# A minibinder against a VapC family toxin

The target was a type II toxin-antitoxin system VapC family toxin from Rhodothermus marinus.

Target sequence: MPERYLLDTHVLLWVLFDPERIPERVRERLIDPHFEVYFSAASVWEIAIKAQIGRLKLTLDLNAIVEAAKHSGFEPLAIHTEHAAKIVDLPLHHRDPFDRILVAQAIVEKARLLTADSALIKCQNVELI

Starting binder sequence: SKEERIKELKKELDKLLKENSKWTRKVQSQENPSKKDKEARAKVALAYADTYRELRELIAELQ

Predicted starting complex, target first:
Amino acid sequence: MPERYLLDTHVLLWVLFDPERIPERVRERLIDPHFEVYFSAASVWEIAIKAQIGRLKLTLDLNAIVEAAKHSGFEPLAIHTEHAAKIVDLPLHHRDPFDRILVAQAIVEKARLLTADSALIKCQNVELI
Amino acid sequence: SKEERIKELKKELDKLLKENSKWTRKVQSQENPSKKDKEARAKVALAYADTYRELRELIAELQ
């Protein structure tokens, strides 16, 4: 059965536009067709907000980022009500709503959330790159 | 052969991986990157994505 990865927002941007920041072992796993790779609408939303408020320098149109992800073979993942509801089961250790919805989606979709943020490692369904 | 094509694509992907990261860092370091530089960065990122997908698909055909 294929295994599923959900990319967190930073990992998404790195695999597309700064792949040297992704460890070689992770890049080799992501090229392996056994793994299905998803990116969330929540990450697109986070990028949009951070670009708008000046917290992220966006040198490509956001629609071009989404198309690059699809072009690479990554599957877009919508936010459903069960994803939002799952947040209530998460520990209160994290206050970032984007991280919380990504972890919730990973749990509901039986995927592993790939992240560089070691603060998330205690959450269910999280894999540190 | 498919094996020869995979080897060729891996070489190309490694080259494009380095160029992709280099262009991103170059553009990100500029306060007001030029249209020409933004277009060059976008072209390399697309070439990387194309090569990535082609390699992944060809590996899938061998499994």

Every structure and binding effect described here was computed, so each is a plausible estimate and none is a measurement.

## The binder's first helix

The first mutant changed K to R at position 10 of the binder, where the lysine had made no steady contact with the target. Predicted binding was stronger, and this mutant replaced the starting design as the reference. The arginine formed a salt bridge with target E28, probably because its longer reach and broad guanidinium group met the carboxylate more readily.

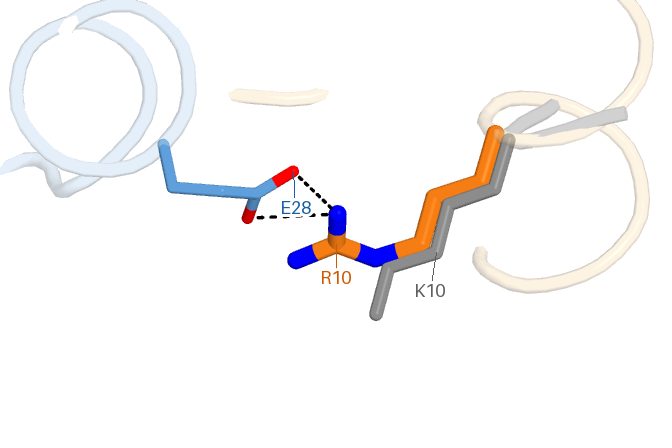
K to R at binder position 10 near target E28, with the old side chain gray, the new one orange and target residues blue. Throughout, dashed lines are the polar contacts of just the one model drawn; only those that persist from model to model count as bonds in the text.

Next came N to W at position 20. The asparagine had hydrogen-bonded to the backbone of target L16 and rested against F17 and P19. The modelled interaction became much weaker, and the reference stood. The mutant could not be placed reliably on the target, suggesting that an indole ring was too bulky for this close, polar contact.

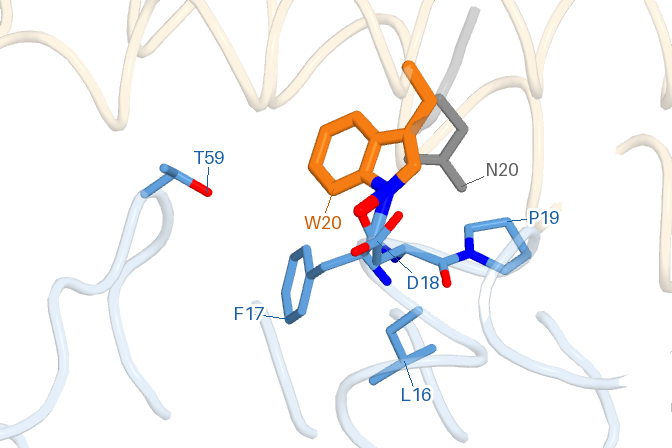
N to W at binder position 20, with target L16, F17, D18, P19 and T59.

## The faces opposite target P19 and H71

Binder A49, on the second helix, lay against target H71 and S72. A substitution of A to I at position 49 was expected to reduce affinity and was dropped. The isoleucine touched target L16 and S72 but not H71, while binder N20 exchanged its usual contacts for hydrogen bonds to target E20 and the F17 backbone. A side chain this large may have nudged the binder out of its seat.

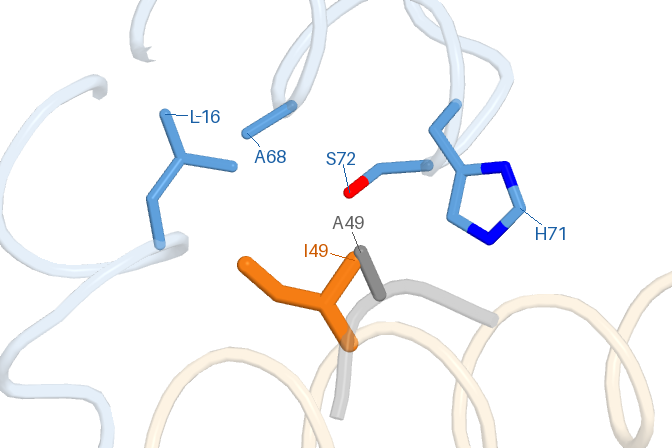
A to I at binder position 49, with target L16, A68, H71 and S72.

One mutant combined L to A at position 46 with Y to R at position 48. The leucine had packed against target H71, and the tyrosine against target P19. Predicted binding was far weaker, so neither substitution was kept. No dependable arrangement of the complex emerged. Losing nonpolar surface at both sites was a plausible cause, though their shares could not be separated.

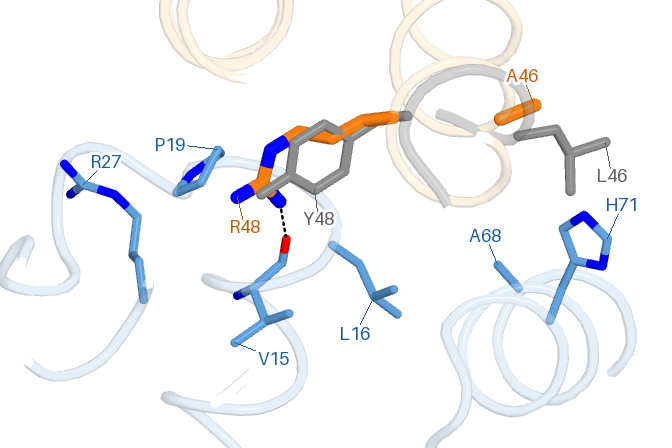
L to A at binder position 46 and Y to R at position 48, with target V15, L16, P19, R27, A68 and H71.

R to N at position 25 was then paired with R to K at position 53. Binder R25 had formed salt bridges with target D18 and E20, and R53 had leaned on target H71 and S72. The modelled interaction weakened sharply, leaving the reference unchanged. The lysine retained only S72, and the asparagine found no steady partner. Short and uncharged, it presumably could not replace arginine beside the acidic residues.

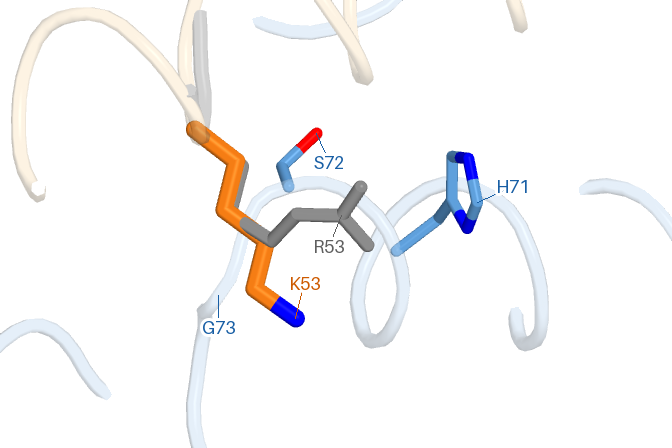
R to K at binder position 53, with target H71, S72 and G73.

Another mutant carried S to D at position 21 and A to E at position 60. The serine had hydrogen-bonded to target D18 and the backbone of E20, while the alanine touched target P33. The pair was expected to reduce affinity greatly and was discarded. The binder's placement became uncertain. An aspartate would probably be repelled by target D18 and E20, although the glutamate beside the proline may also have contributed.

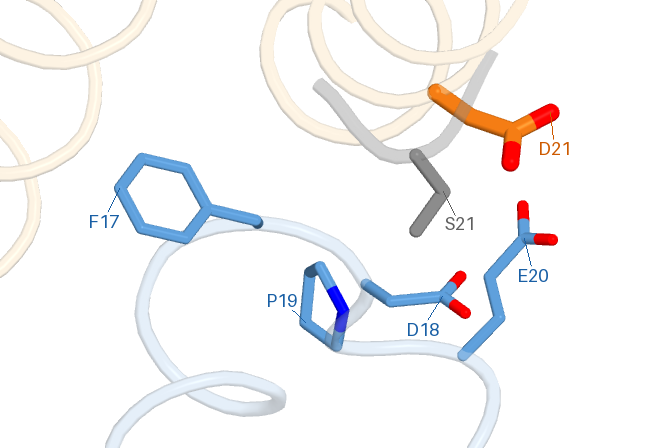
S to D at binder position 21, with target F17, D18, P19 and E20.

## The second helix along target I31, P33 and S72

The following substitutions were R to Q at position 41 and Y to F at position 52. The arginine had hydrogen-bonded to target T59 and touched L60. The tyrosine had packed among target L30, I31, S72 and F74, hydrogen-bonding to the L30 backbone. Predicted binding was stronger, and this mutant became the reference.

The glutamine preserved the arginine's contacts, the phenylalanine kept the packing without the hydrogen bond, and binder Q28 gained a hydrogen bond to the backbone of target K57. The tyrosine hydroxyl thus seemed dispensable in this largely nonpolar patch, but neither substitution could be credited alone.

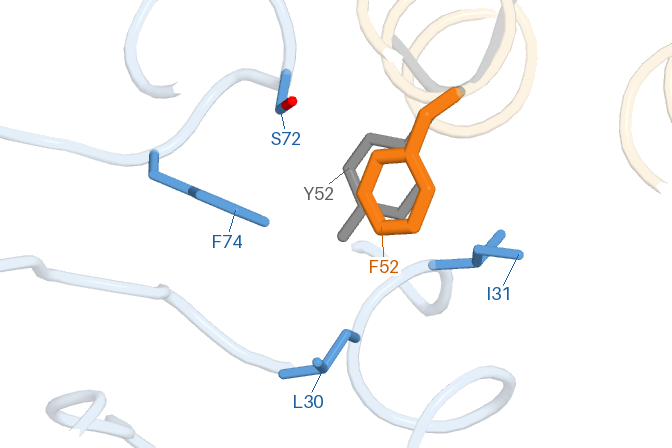
Y to F at binder position 52, with target L30, I31, S72 and F74.

R to K at position 53 was now tested by itself. In this reference, the arginine hydrogen-bonded to the backbone of target K70 and touched H71, S72 and G73. Predicted binding was essentially unchanged, and the arginine stayed. Lysine kept only the H71 and S72 contacts, apparently at little cost. This pointed to position 25 as the likelier cause of the earlier double mutant's decline.

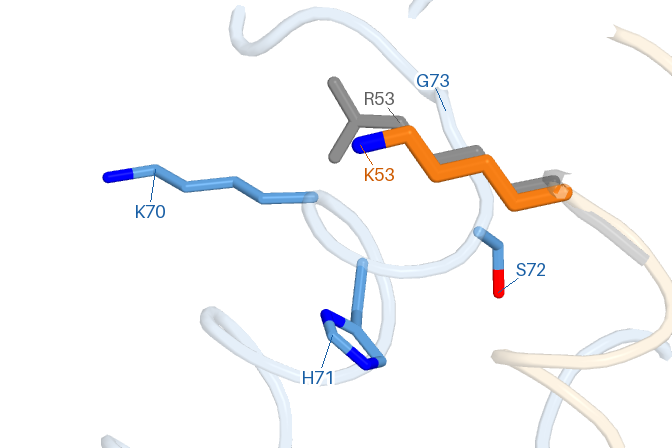
R to K at binder position 53, with target K70, H71, S72 and G73.

Binder I59 rested on target P33. With I to L at position 59, the modelled interaction was about as strong as before, and the reference was retained. Leucine touched the same proline, which seemed to accept either shape of aliphatic side chain.

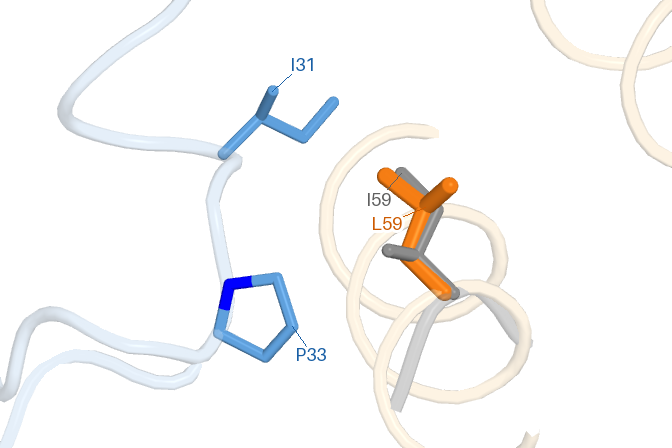
I to L at binder position 59, with target I31 and P33.

## Around target F17 and P19

The substitution A to F at position 45 replaced a methyl group that lay against target F17. It had little effect on expected affinity and was not carried forward. The ring reached target L16, L60 and A68 as well as F17, while binder R53 lost touch with target S72. There was evidently room for it, but wider contact brought no predicted gain.

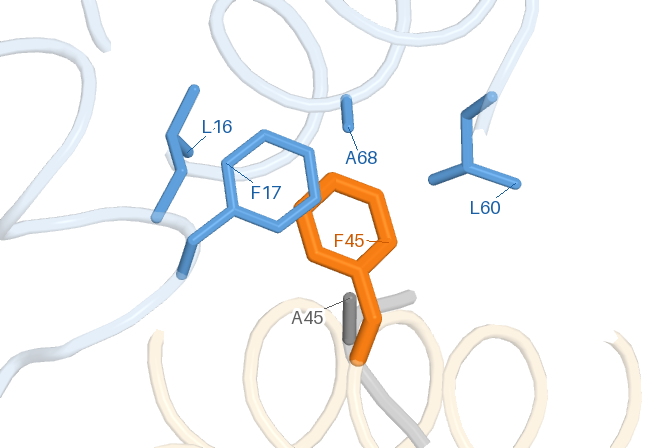
A to F at binder position 45, with target L16, F17, L60 and A68.

A further mutant joined L to R at position 46 with Y to R at position 48, replacing the residues that touched target H71 and P19, respectively. Predicted binding was much weaker, and the reference held. Binder R46 had no steady partner, although R48 still touched target P19 and hydrogen-bonded to the V15 backbone. Binder N20 also lost its bond to the target L16 backbone. Both poorly rated mutants at these positions shared R48, but both also lacked L46, so the cause remained ambiguous.

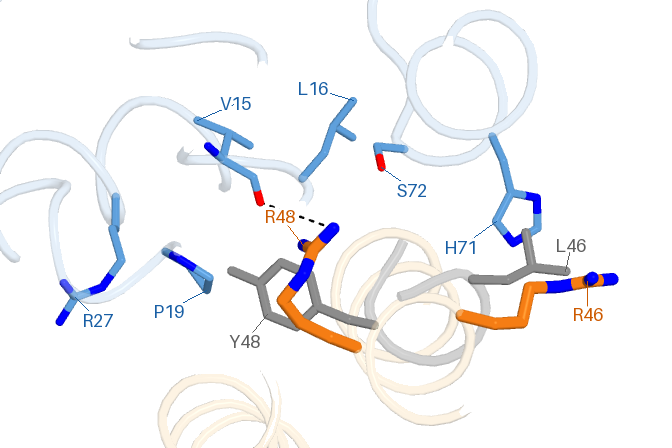
L to R at binder position 46 and Y to R at position 48, with target V15, L16, P19, R27, H71 and S72.

The alanine beside target F17 was replaced again, this time by A to I at position 45. The modelled interaction got weaker, so alanine remained. Isoleucine touched target F17 and L60, but binder S21 lost its packing on target D18, and binder Q28 its bond to the K57 backbone. Since phenylalanine had been tolerated, size alone was an unlikely explanation; branching close to the helix backbone may have fitted poorly.

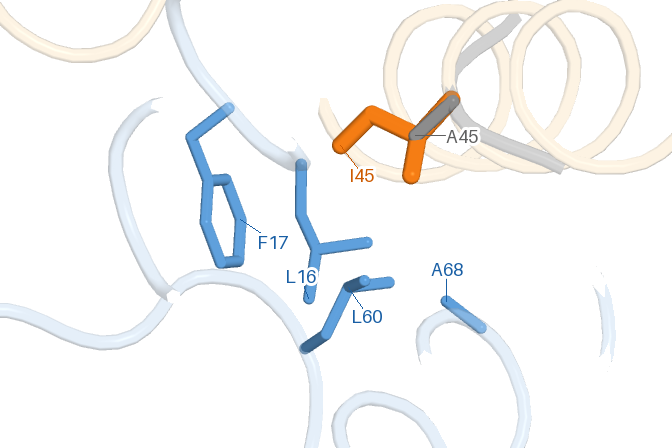
A to I at binder position 45, with target L16, F17, L60 and A68.

N to Y at position 20 was combined with A to L at position 45. Both original residues touched target F17, and the asparagine also contacted P19 and the L16 backbone. Expected affinity fell steeply, and the mutant was set aside. As with tryptophan at position 20, no convincing bound structure resulted. That made the aromatic ring the main suspect, without clearing the leucine.

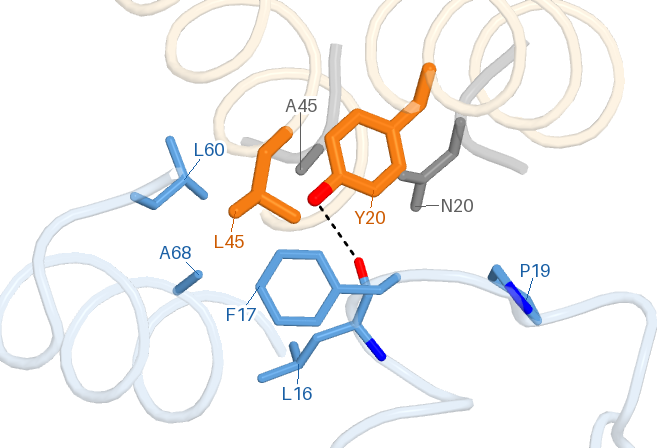
N to Y at binder position 20 and A to L at position 45, with target L16, F17, P19, L60 and A68.

## From target T59 across to I31 and H71

The next mutant made K to T at position 38 and F to R at position 52. The lysine had lain against target T59, and the phenylalanine among target L30, I31, S72 and F74. Predicted binding stayed about level, and the reference was kept. The threonine only grazed target T59 and L60. The arginine packed on target I31 and F74 and hydrogen-bonded to the backbones of L30 and S72, so its long chain and polar tip may together have stood in for the ring.

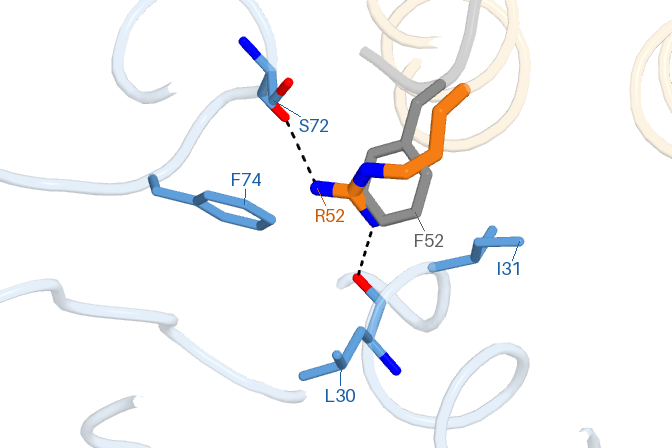
F to R at binder position 52, with target L30, I31, S72 and F74.

Three substitutions then came together: A to I at position 42, A to V at position 49 and L to V at position 55. Binder A42 had scarcely reached target L60, A49 had touched target H71 and S72, and L55 had packed on target I31. The combination was expected to enhance affinity and became the reference.

The isoleucine packed on target T59 and L60, and both valines kept their predecessors' partners. Binder Q63 gained a hydrogen bond to target D32, while binder Q28 lost its bonds to K57. Filling space at position 42 may have helped, though no mutant isolated it. At position 49, valine retained the target H71 contact that the larger isoleucine had lost.

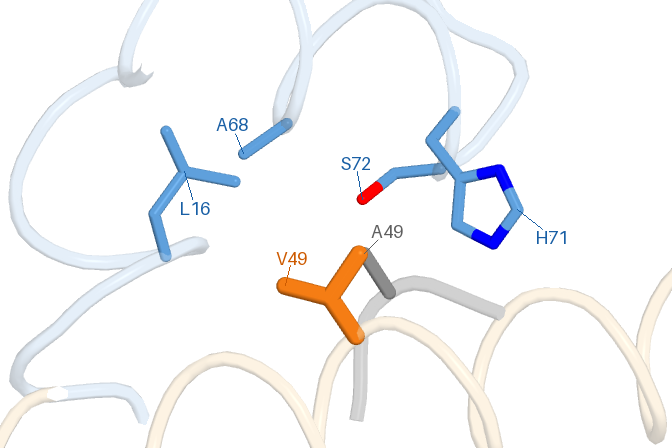
A to V at binder position 49, with target L16, A68, H71 and S72.

The substitution F to S at position 52 removed the ring that sat among target L30, I31, S72 and F74. Predicted binding was weaker, and phenylalanine was retained. Serine barely brushed target I31, and the bond from binder Q63 to target D32 disappeared. Unlike tyrosine, phenylalanine or arginine, serine was probably too short to cover this patch.

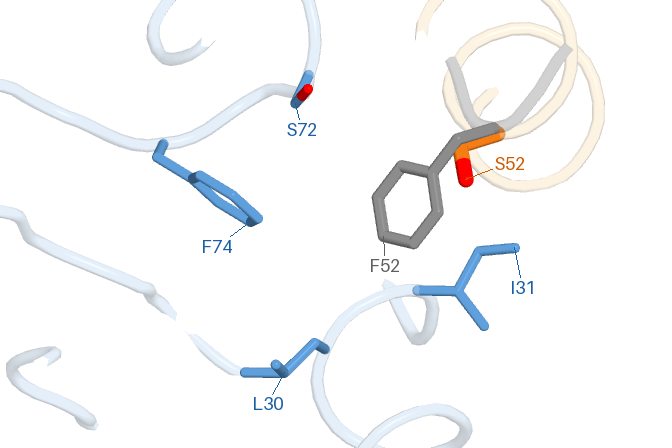
F to S at binder position 52, with target L30, I31, S72 and F74.

Binder R53 by now touched only target H71. Changing R to S at position 53 left the modelled interaction much the same, and the reference stood. The serine still touched target H71 and hydrogen-bonded to its backbone. Neither length nor positive charge appeared necessary here.

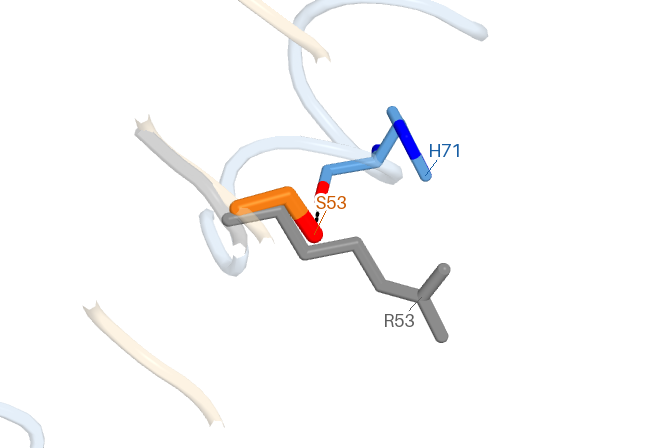
R to S at binder position 53, with target H71.

Another mutant combined L to Q at position 17, Q to Y at position 41 and V to L at position 55. Binder L17 had packed on target P19, E20 and R27, Q41 had hydrogen-bonded to target T59, and V55 had touched target I31. Predicted binding was weaker, and none of these was adopted.

Glutamine kept the leucine's partners and added a hydrogen bond to target R27, and L55 still touched target I31. Tyrosine lay on target T59 without a hydrogen bond, while binder K38 and I42 lost contact with that threonine and Q63 with D32. Disruption around T59 or reduced hydrophobicity at position 17 could each have been responsible.

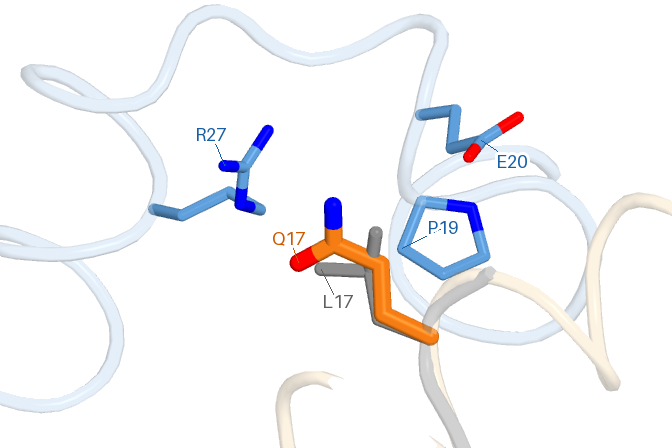
L to Q at binder position 17, with target P19, E20 and R27.

## The resulting interface

The best design carried R10, Q41, I42, V49, F52 and V55. Its interface was modelled with confidence, and its predicted binding was far stronger than that of the starting design.

Final binder sequence: SKEERIKELRKELDKLLKENSKWTRKVQSQENPSKKDKEAQIKVALAYVDTFREVRELIAELQ

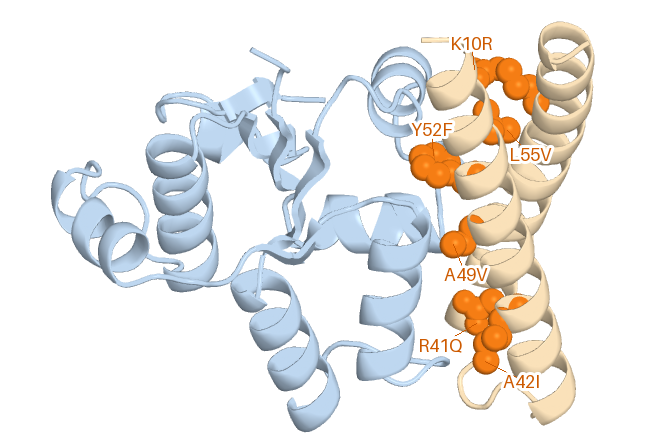
The final complex, with the target pale blue, the binder pale orange and side chains that differ from the start as orange spheres.

On the binder's first helix, the predictions favored arginines facing the target's acidic residues: position 10 opposite E28, and position 25 opposite D18 and E20. They also favored compact polar residues, N20 and S21, against the target's L16 to E20 stretch.

On the second helix, they favored a large side chain at position 52 over target I31 and F74, and a small one at position 49 against H71 and S72. Binder Q41 and I42 suited the surface around target T59, although each arrived with other substitutions. Binder L46 and Y48 were best left in place, and alanine sufficed at position 45. Position 53 tolerated lysine or serine, and position 59 tolerated leucine.

The predictions argued against aromatic bulk at position 20, isoleucine at 45 or 49, and serine at 52. On the less direct evidence of paired substitutions, they also argued against an acid at 21 and against removing the positive charge at 25.